# A nanobody against a Microcystis DUF5615 protein

This site on the DUF5615 domain-containing protein from Microcystis mixes charge with grease. Glutamates, aspartates and an arginine lie among nonpolar side chains on helices, strands and loops, so a binder has to cover hydrophobic surface without stranding the charges beside it. Every structure and binding outcome here comes from computation, and none has been measured.

Target sequence: MTQTEEPDTEIFQVAKAQRAILMTKDSDFVDLVERLGSPPQIIWLTCGNTSNARLREILSETLPRALELLAAGETLVEISGD

Starting nanobody: QVQLVESGGGLVQAGGSLRLSCAASGFTIRTHRNYWYRQAPGKEREWVAAIGSFRGTTEYADSVKGRFTISRDNAKNTVYLQMNSLKPEDTAVYYCYVPRIIDYWGQGTQVTVSA

The two are predicted to dock like this:
């Protein structure tokens, strides 16, 4: 087994060192933050297959509240686009 | 759609116990901070207990510490409130609460503690 399947772990560790917020559709980061803890904080996009225009629309509507929740100490905020 | 449904309320004598459940659907409850609130007649809704996302810690209002325990069962997507040594002043409607992009509240379950 090579380490090429673990780029998410490398991204996670860099984000952890920088105390960043990771925005991702990839549930591997949800599993990583569960195991390794925050930081980083996660914005988890579960809105499925969407156009870039639709995604921008969803984020414009939801990101301000998502950032409020993260600032209040949430480890993860899910944006589903519903 | 996202729903929170409380159950397990009822009438119990002082000193007794009840276990409340909050079943979640439409999202995975382990990734979110979860709260129990309660509202007695004529009073404002007040915080009772919280459990953090994932492996987060539990917190309690001073009035319930040592008597109430919040827990989560990820397999059942459900949060619990075990209430022991109940007192008449615990009488209230109990609500499950999850802050997300949209704040979600259950419809509540009545707990009545008789002297």

Numbering runs sequentially along each chain and follows no antibody scheme. Each mutant is built on the reference, the best design up to that point, and compared with it.

In the starting model, the nanobody's CDR1 pairs R30 with target D31 and E34, and rests R33 against target E74. In CDR2, F54 lies across target V30, V33, E34, T75 and L76. In CDR3, R100 and D103 form salt bridges with target E78 and R65 respectively, and I101 sits against target T62, R65, A66, V77 and I79.

## The CDR3 patch and the flanking loops

What S53G+I101V does to predicted binding is weaken it. Binder S53 gives up a glancing contact with target T75. Valine at 101 still meets target T62, R65 and A66 but no longer reaches the strand residues V77 and I79. Isoleucine's extra carbon may help span helix and strand, though the glycine could also contribute.

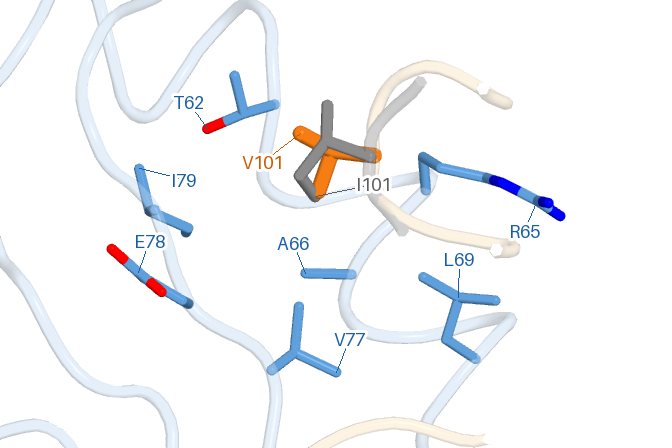
I101V beside target T62, R65, A66, V77 and I79, with the old side chain gray, the new one orange and target residues blue. Dashes in these pictures mark polar contacts in a single prediction; the text goes by what most predictions agree on, which may be fewer bonds.

If the nanobody carries T31S+R55V, it is expected to bind less strongly. Binder T31 only brushes target V30 and L76, and R55 only brushes target E34 and R35, yet the mutant has no reliable placement. Such light contacts hardly explain that, although removing a positive charge near an acidic surface may matter.

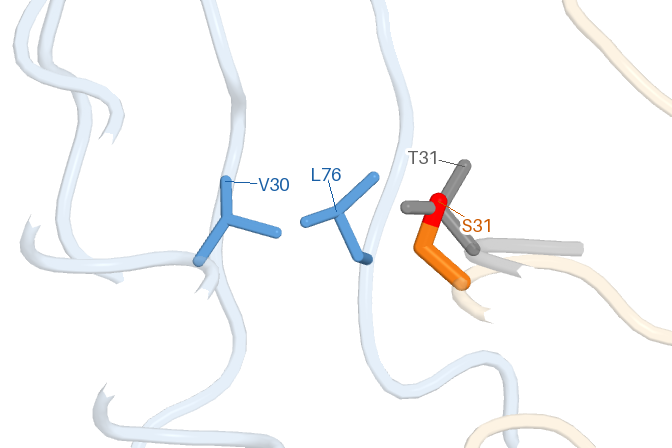
T31S beside target V30 and L76.

With F54M+R100I+I101T, the modelled hold on the target loosens sharply. No convincing complex emerges. The changes remove the ring over the target's V30 to L76 patch, the charge facing target E78 and part of the nonpolar bulk at 101, so the blame cannot be divided.

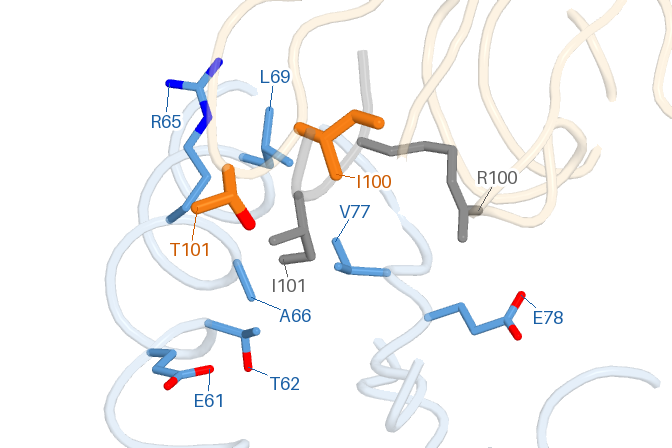
I101T and R100I near target T62, R65, A66 and E78.

The predicted effect of F27V+R33K+I101R is to weaken binding greatly. Binder F27 only grazes target E78, and lysine keeps the charge that R33 presents to target E74. Arginine at 101 is the likeliest culprit, since it would put a charge on a largely nonpolar patch next to target R65, but there is no dependable pose to confirm this.

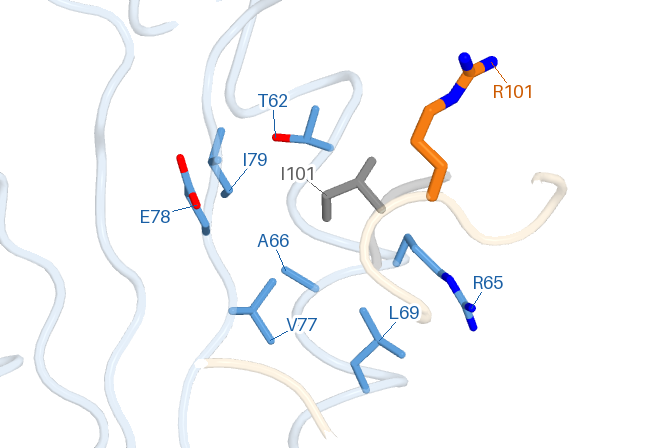
I101R, overlaid on the reference pose, near target T62, R65, A66, V77 and I79.

Given R30P+R33L+I101Y, the nanobody is expected to bind far less strongly. Both CDR1 arginines go, leaving target D31, E34 and E74 without those partners. Proline also constrains the loop, and tyrosine may be too bulky for the isoleucine's place. The mutant finds no settled position.

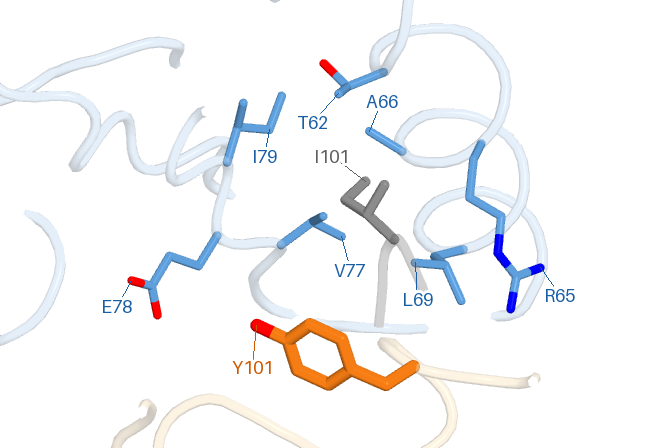
I101Y, overlaid on the reference pose, near target T62, R65, A66, V77 and I79.

With R33L+R55Y, the computed hold becomes much looser. The binding geometry is again uncertain, this time with CDR3 untouched. Binder R33 lies against target E74 and R55 near target E34, so losing two positive charges beside carboxylates is a plausible cause.

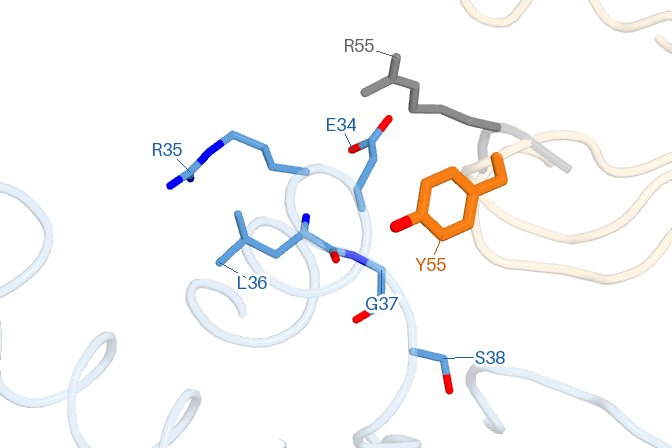
R55Y beside target E34, R35 and L36.

## The loop shoulders and the acidic rim

What T28S+G52A does to predicted binding is strengthen it, and this mutant becomes the reference. Neither position makes a steady target contact before or after, and binder I101 even loses its contact with target V77, so the contacts do not explain the gain. Alanine restricts the backbone more than glycine and might steady CDR2, but that is conjecture.

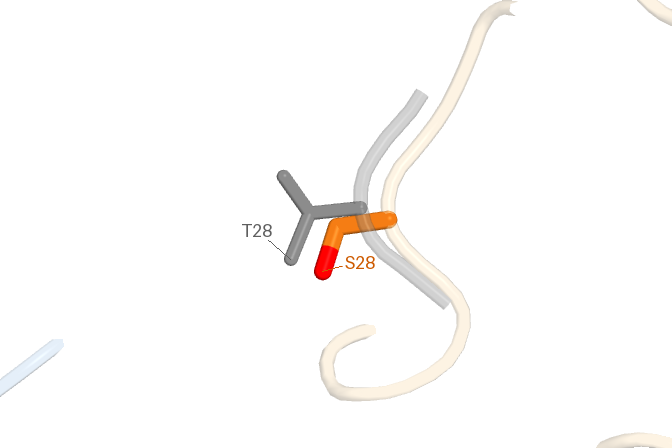
T28S, with no target residue close enough to be drawn.

If the reference takes R30S+R100A, it is expected to bind less strongly. Serine at 30 loses the salt bridge and packing with target E34. Alanine at 100 keeps the backbone hydrogen bond to target R65 but cannot pair with E78. Binder I101 regains target V77, while R33 loses a backbone hydrogen bond to target E74. Two ion pairs disappear together, and they need not matter equally.

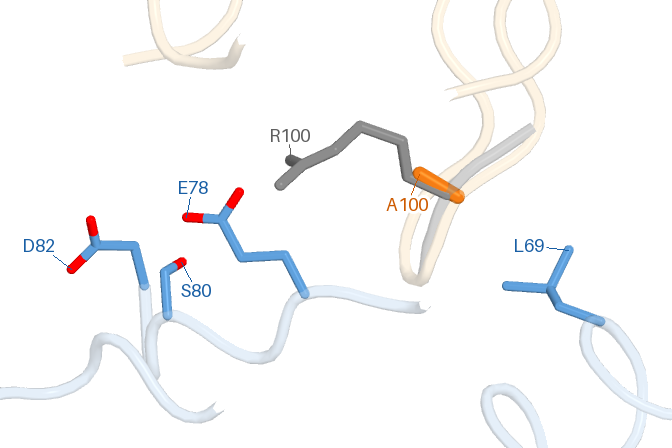
R100A near target L69, E78, S80 and D82.

With R55T+I101E+Y104I, the predicted hold loosens a great deal. Binder R55 has no steady contact in this reference and Y104 only skims target D82, whereas I101 is well packed. A glutamate there might seem a partner for target R65, but it would also bring a carboxylate against A66 and I79. The mutant cannot be placed with confidence.

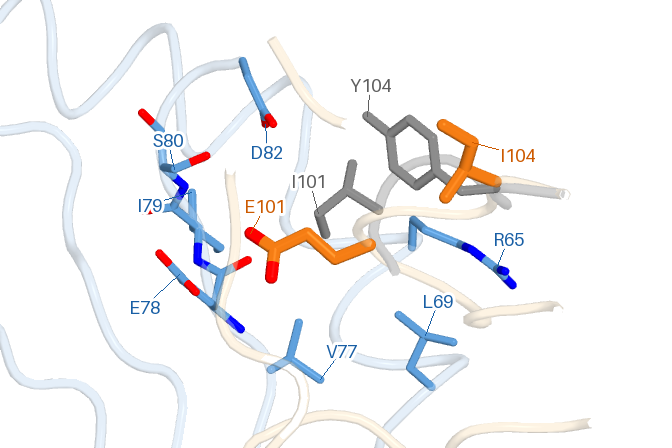
I101E and Y104I, overlaid on the reference pose, near target R65, I79 and D82.

The modelled effect of T31I+A52G+I102R is weaker binding. Isoleucine at 31 turns a light touch into packing against target W44, L76 and E78, while positions 52 and 102 make no steady contact in either form. Binder I101 regains target V77, and R33 trades its hydrogen bond to target E74 for packing. The added contacts do not account for the decline; undoing A52 or crowding the target's E78 might.

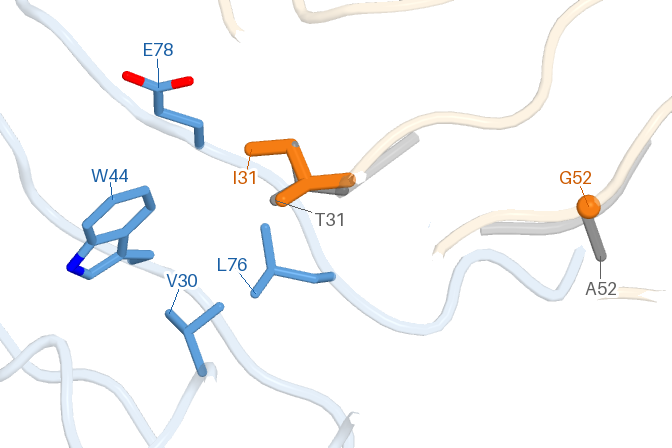
T31I and A52G, with target V30, W44, L76 and E78.

If T31R+I101T is introduced, the nanobody is predicted to bind less strongly. Arginine at 31 leans on target W44 without forming a salt bridge. Threonine at 101 keeps target T62 and A66 but loses R65 and I79, which suggests that a shorter, more polar side chain covers this patch poorly.

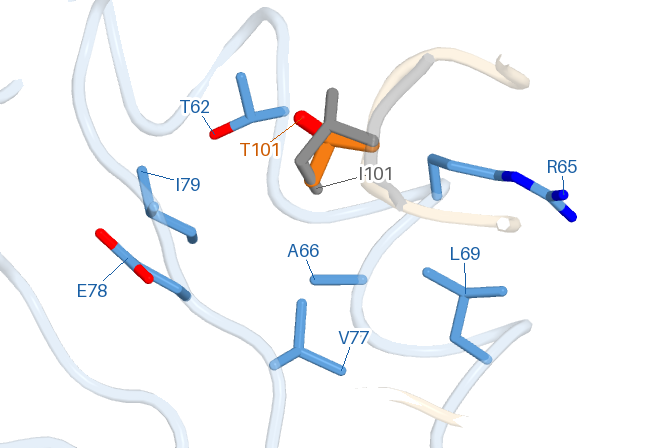
I101T beside target T62, R65, A66 and I79.

With R55I+R100N+I101V, the computed hold slackens severely. No trustworthy pose remains. The mutant sheds two positive charges, one of them paired with target E78, and shortens the side chain that reaches target I79. The losses may compound one another.

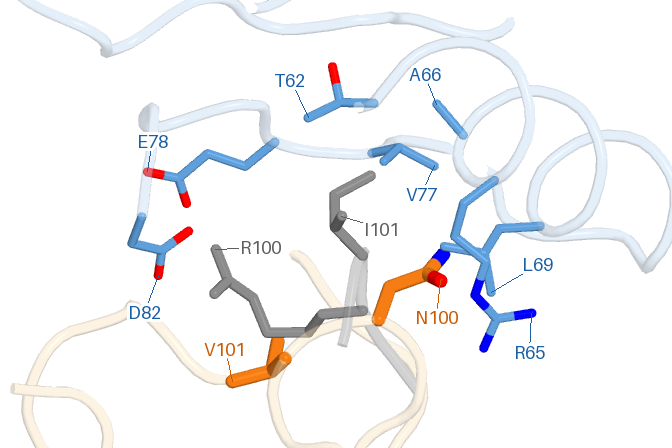
I101V and R100N, overlaid on the reference pose, near target T62, R65, A66 and E78.

## CDR3 along target R65, E74 and D82

What S28N+R100T+I102R does to predicted binding is weaken it. Position 28 stays out of contact. Threonine at 100 loses both the salt bridge to target E78 and the backbone hydrogen bond to R65, and merely grazes R65 and L69. Binder R33 also loses its hydrogen bond to target E74. New packing of R102 on target D82, and of I101 on target V77, apparently does not compensate.

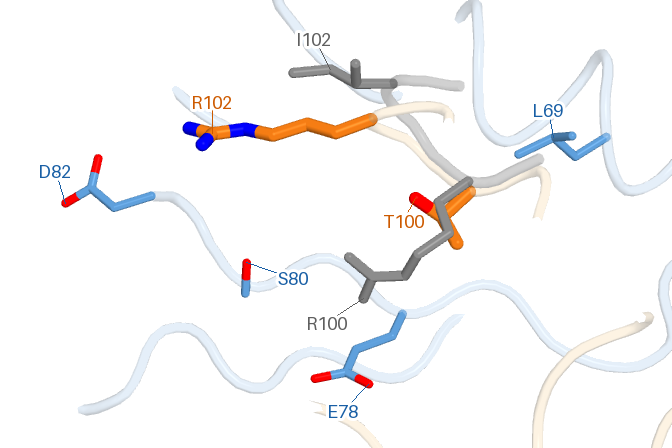
R100T and I102R near target L69, E78, S80 and D82.

If the reference takes R55K+P99R+I102R, it is expected to bind more strongly, and this mutant becomes the new reference. Where proline scarcely met the target, R99 packs along target R65 and L69 and forms a salt bridge with E74. Binder R102 hydrogen-bonds to the backbone of target D82, and K55 makes no steady contact.

Arginine suits position 99 because its aliphatic stem can cover a leucine while its tip reaches a carboxylate. These gains seem to outweigh the nearby like charge of target R65 and the loss of backbone hydrogen bonds from binder R33 and R100. Since I102R also appears in two weaker mutants, P99R is the tempting explanation, but it is not isolated.

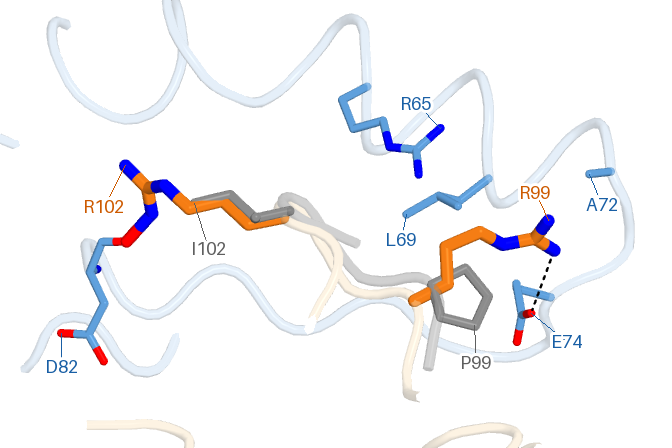
P99R and I102R beside target R65, L69, E74 and D82.

With R99W+R100K+R102K, the predicted hold loosens drastically. Tryptophan cannot replace the salt bridge to target E74. The lysines keep their charge but lack arginine's broad hydrogen-bonding tip for target E78 and the D82 backbone. With no credible pose, these remain chemical inferences.

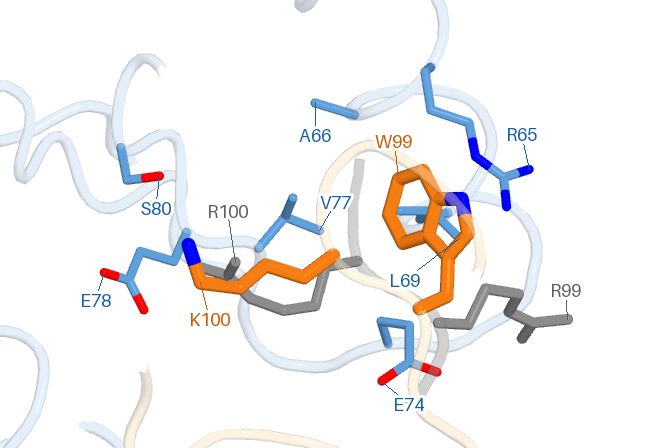
R99W and R100K, overlaid on the reference pose, near target R65, L69, E74 and E78.

## The patch under F54 and the charges around it

The computed effect of T31I+F54L is to weaken binding. Binder I31 again packs against target W44, L76 and E78, while L54 keeps only target V33 and E34 out of the ring's wider footprint. Binder R30 loses its packing on target E34, and R99 its salt bridge with target E74. The larger side chain at 31 may shift how the loops sit.

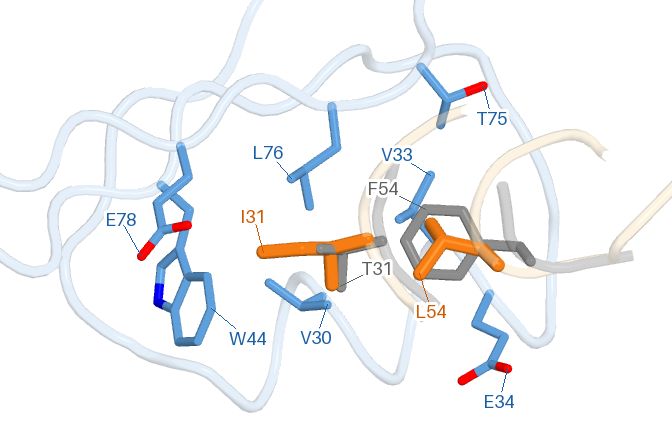
F54L and T31I beside target V30, V33, E34, W44 and L76.

Given R30H+R100W, the nanobody is expected to bind much less strongly. Histidine is shorter than arginine and mostly neutral, a poor substitute opposite target D31 and E34. Tryptophan puts a bulky, uncharged ring by target E78. No well-defined complex results.

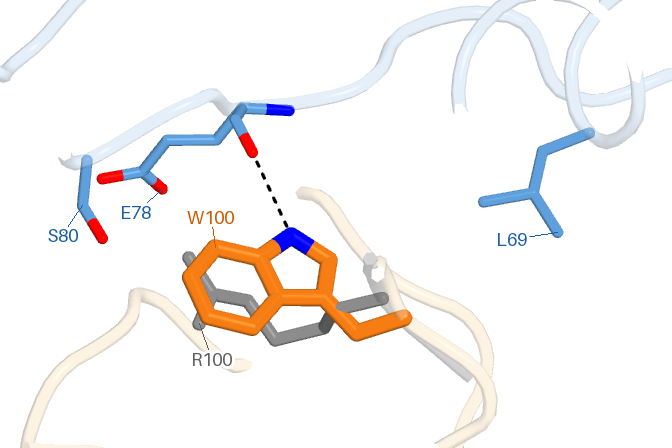
R100W near target L69, E78 and S80.

With F54L+K55R, the modelled hold is about unchanged, and the reference stays. Leucine covers only target E34 and L76, and binder R30 loses its packing on E34. In exchange, R55 hydrogen-bonds to the backbone of target E34 and R35, and binder T31 settles against target W44 and L76. These gains plausibly offset the smaller footprint.

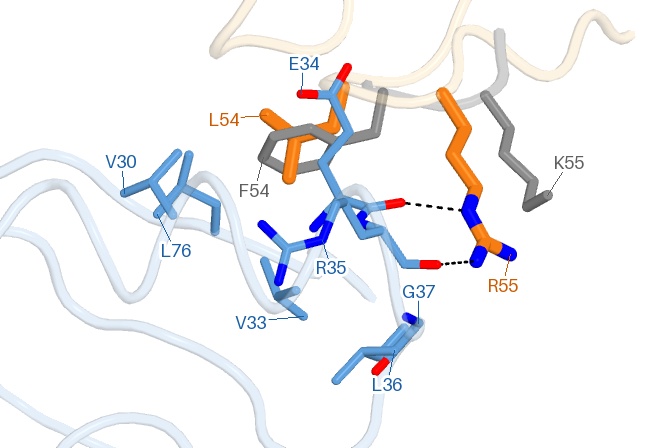
F54L and K55R beside target V30, V33, E34, R35 and L76.

What F54L+R100S does to predicted binding is leave it about as is, so the reference is kept. Leucine again meets target E34 and L76, and binder R30 again loses packing. Serine at 100 forfeits the salt bridge to target E78 but restores the backbone hydrogen bond to R65. Binder T31 packs on target W44 and L76 and now hydrogen-bonds to E78, perhaps standing in for the arginine. Neither the ring nor that salt bridge appears indispensable here.

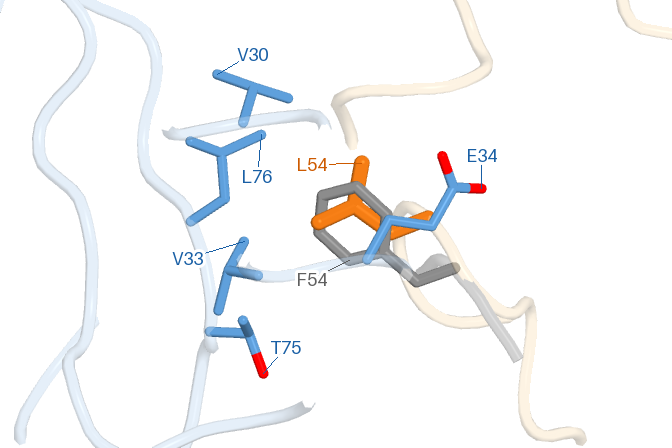
F54L beside target V30, V33, E34, T75 and L76.

## What this target wants

The best design carries T28S+G52A+R55K+P99R+I102R. It is predicted to bind far better than the start, although its modelled interface is only moderately confident.

Its sequence is: QVQLVESGGGLVQAGGSLRLSCAASGFSIRTHRNYWYRQAPGKEREWVAAIASFKGTTEYADSVKGRFTISRDNAKNTVYLQMNSLKPEDTAVYYCYVRRIRDYWGQGTQVTVSA

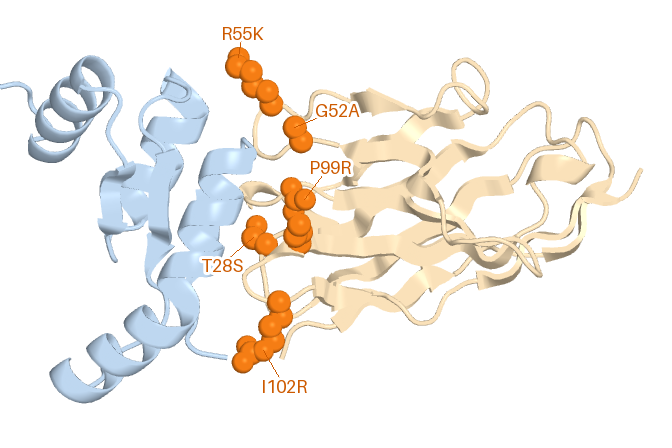
The whole final complex, with the target pale blue, the binder pale orange and the side chains that differ from the start as orange spheres.

The predictions favor positive charges along the target's acids: binder R30 at target D31 and E34, R33 and R99 at target E74, and R102 at the backbone of target D82. Binder D103 supplies the opposite charge for target R65. Binder R100 pairs with target E78, though serine is tolerated alongside L54, where T31 takes over as that acid's partner. Position 55 does best as lysine or arginine, even without a steady contact.

Between the charges, they favor isoleucine at binder 101, against target T62, R65, A66 and I79, and phenylalanine at 54, over target V30, V33 and L76, with leucine acceptable in some settings. Threonine suits 31, and S28 with A52 helps for reasons the contacts do not reveal.

The predictions argue against shrinking, enlarging or charging binder 101, adding bulk at 31, replacing R30 or R33, and stripping several positive charges at once. Because every mutant combines changes, these preferences rest on recurring patterns, and no single substitution is tested alone.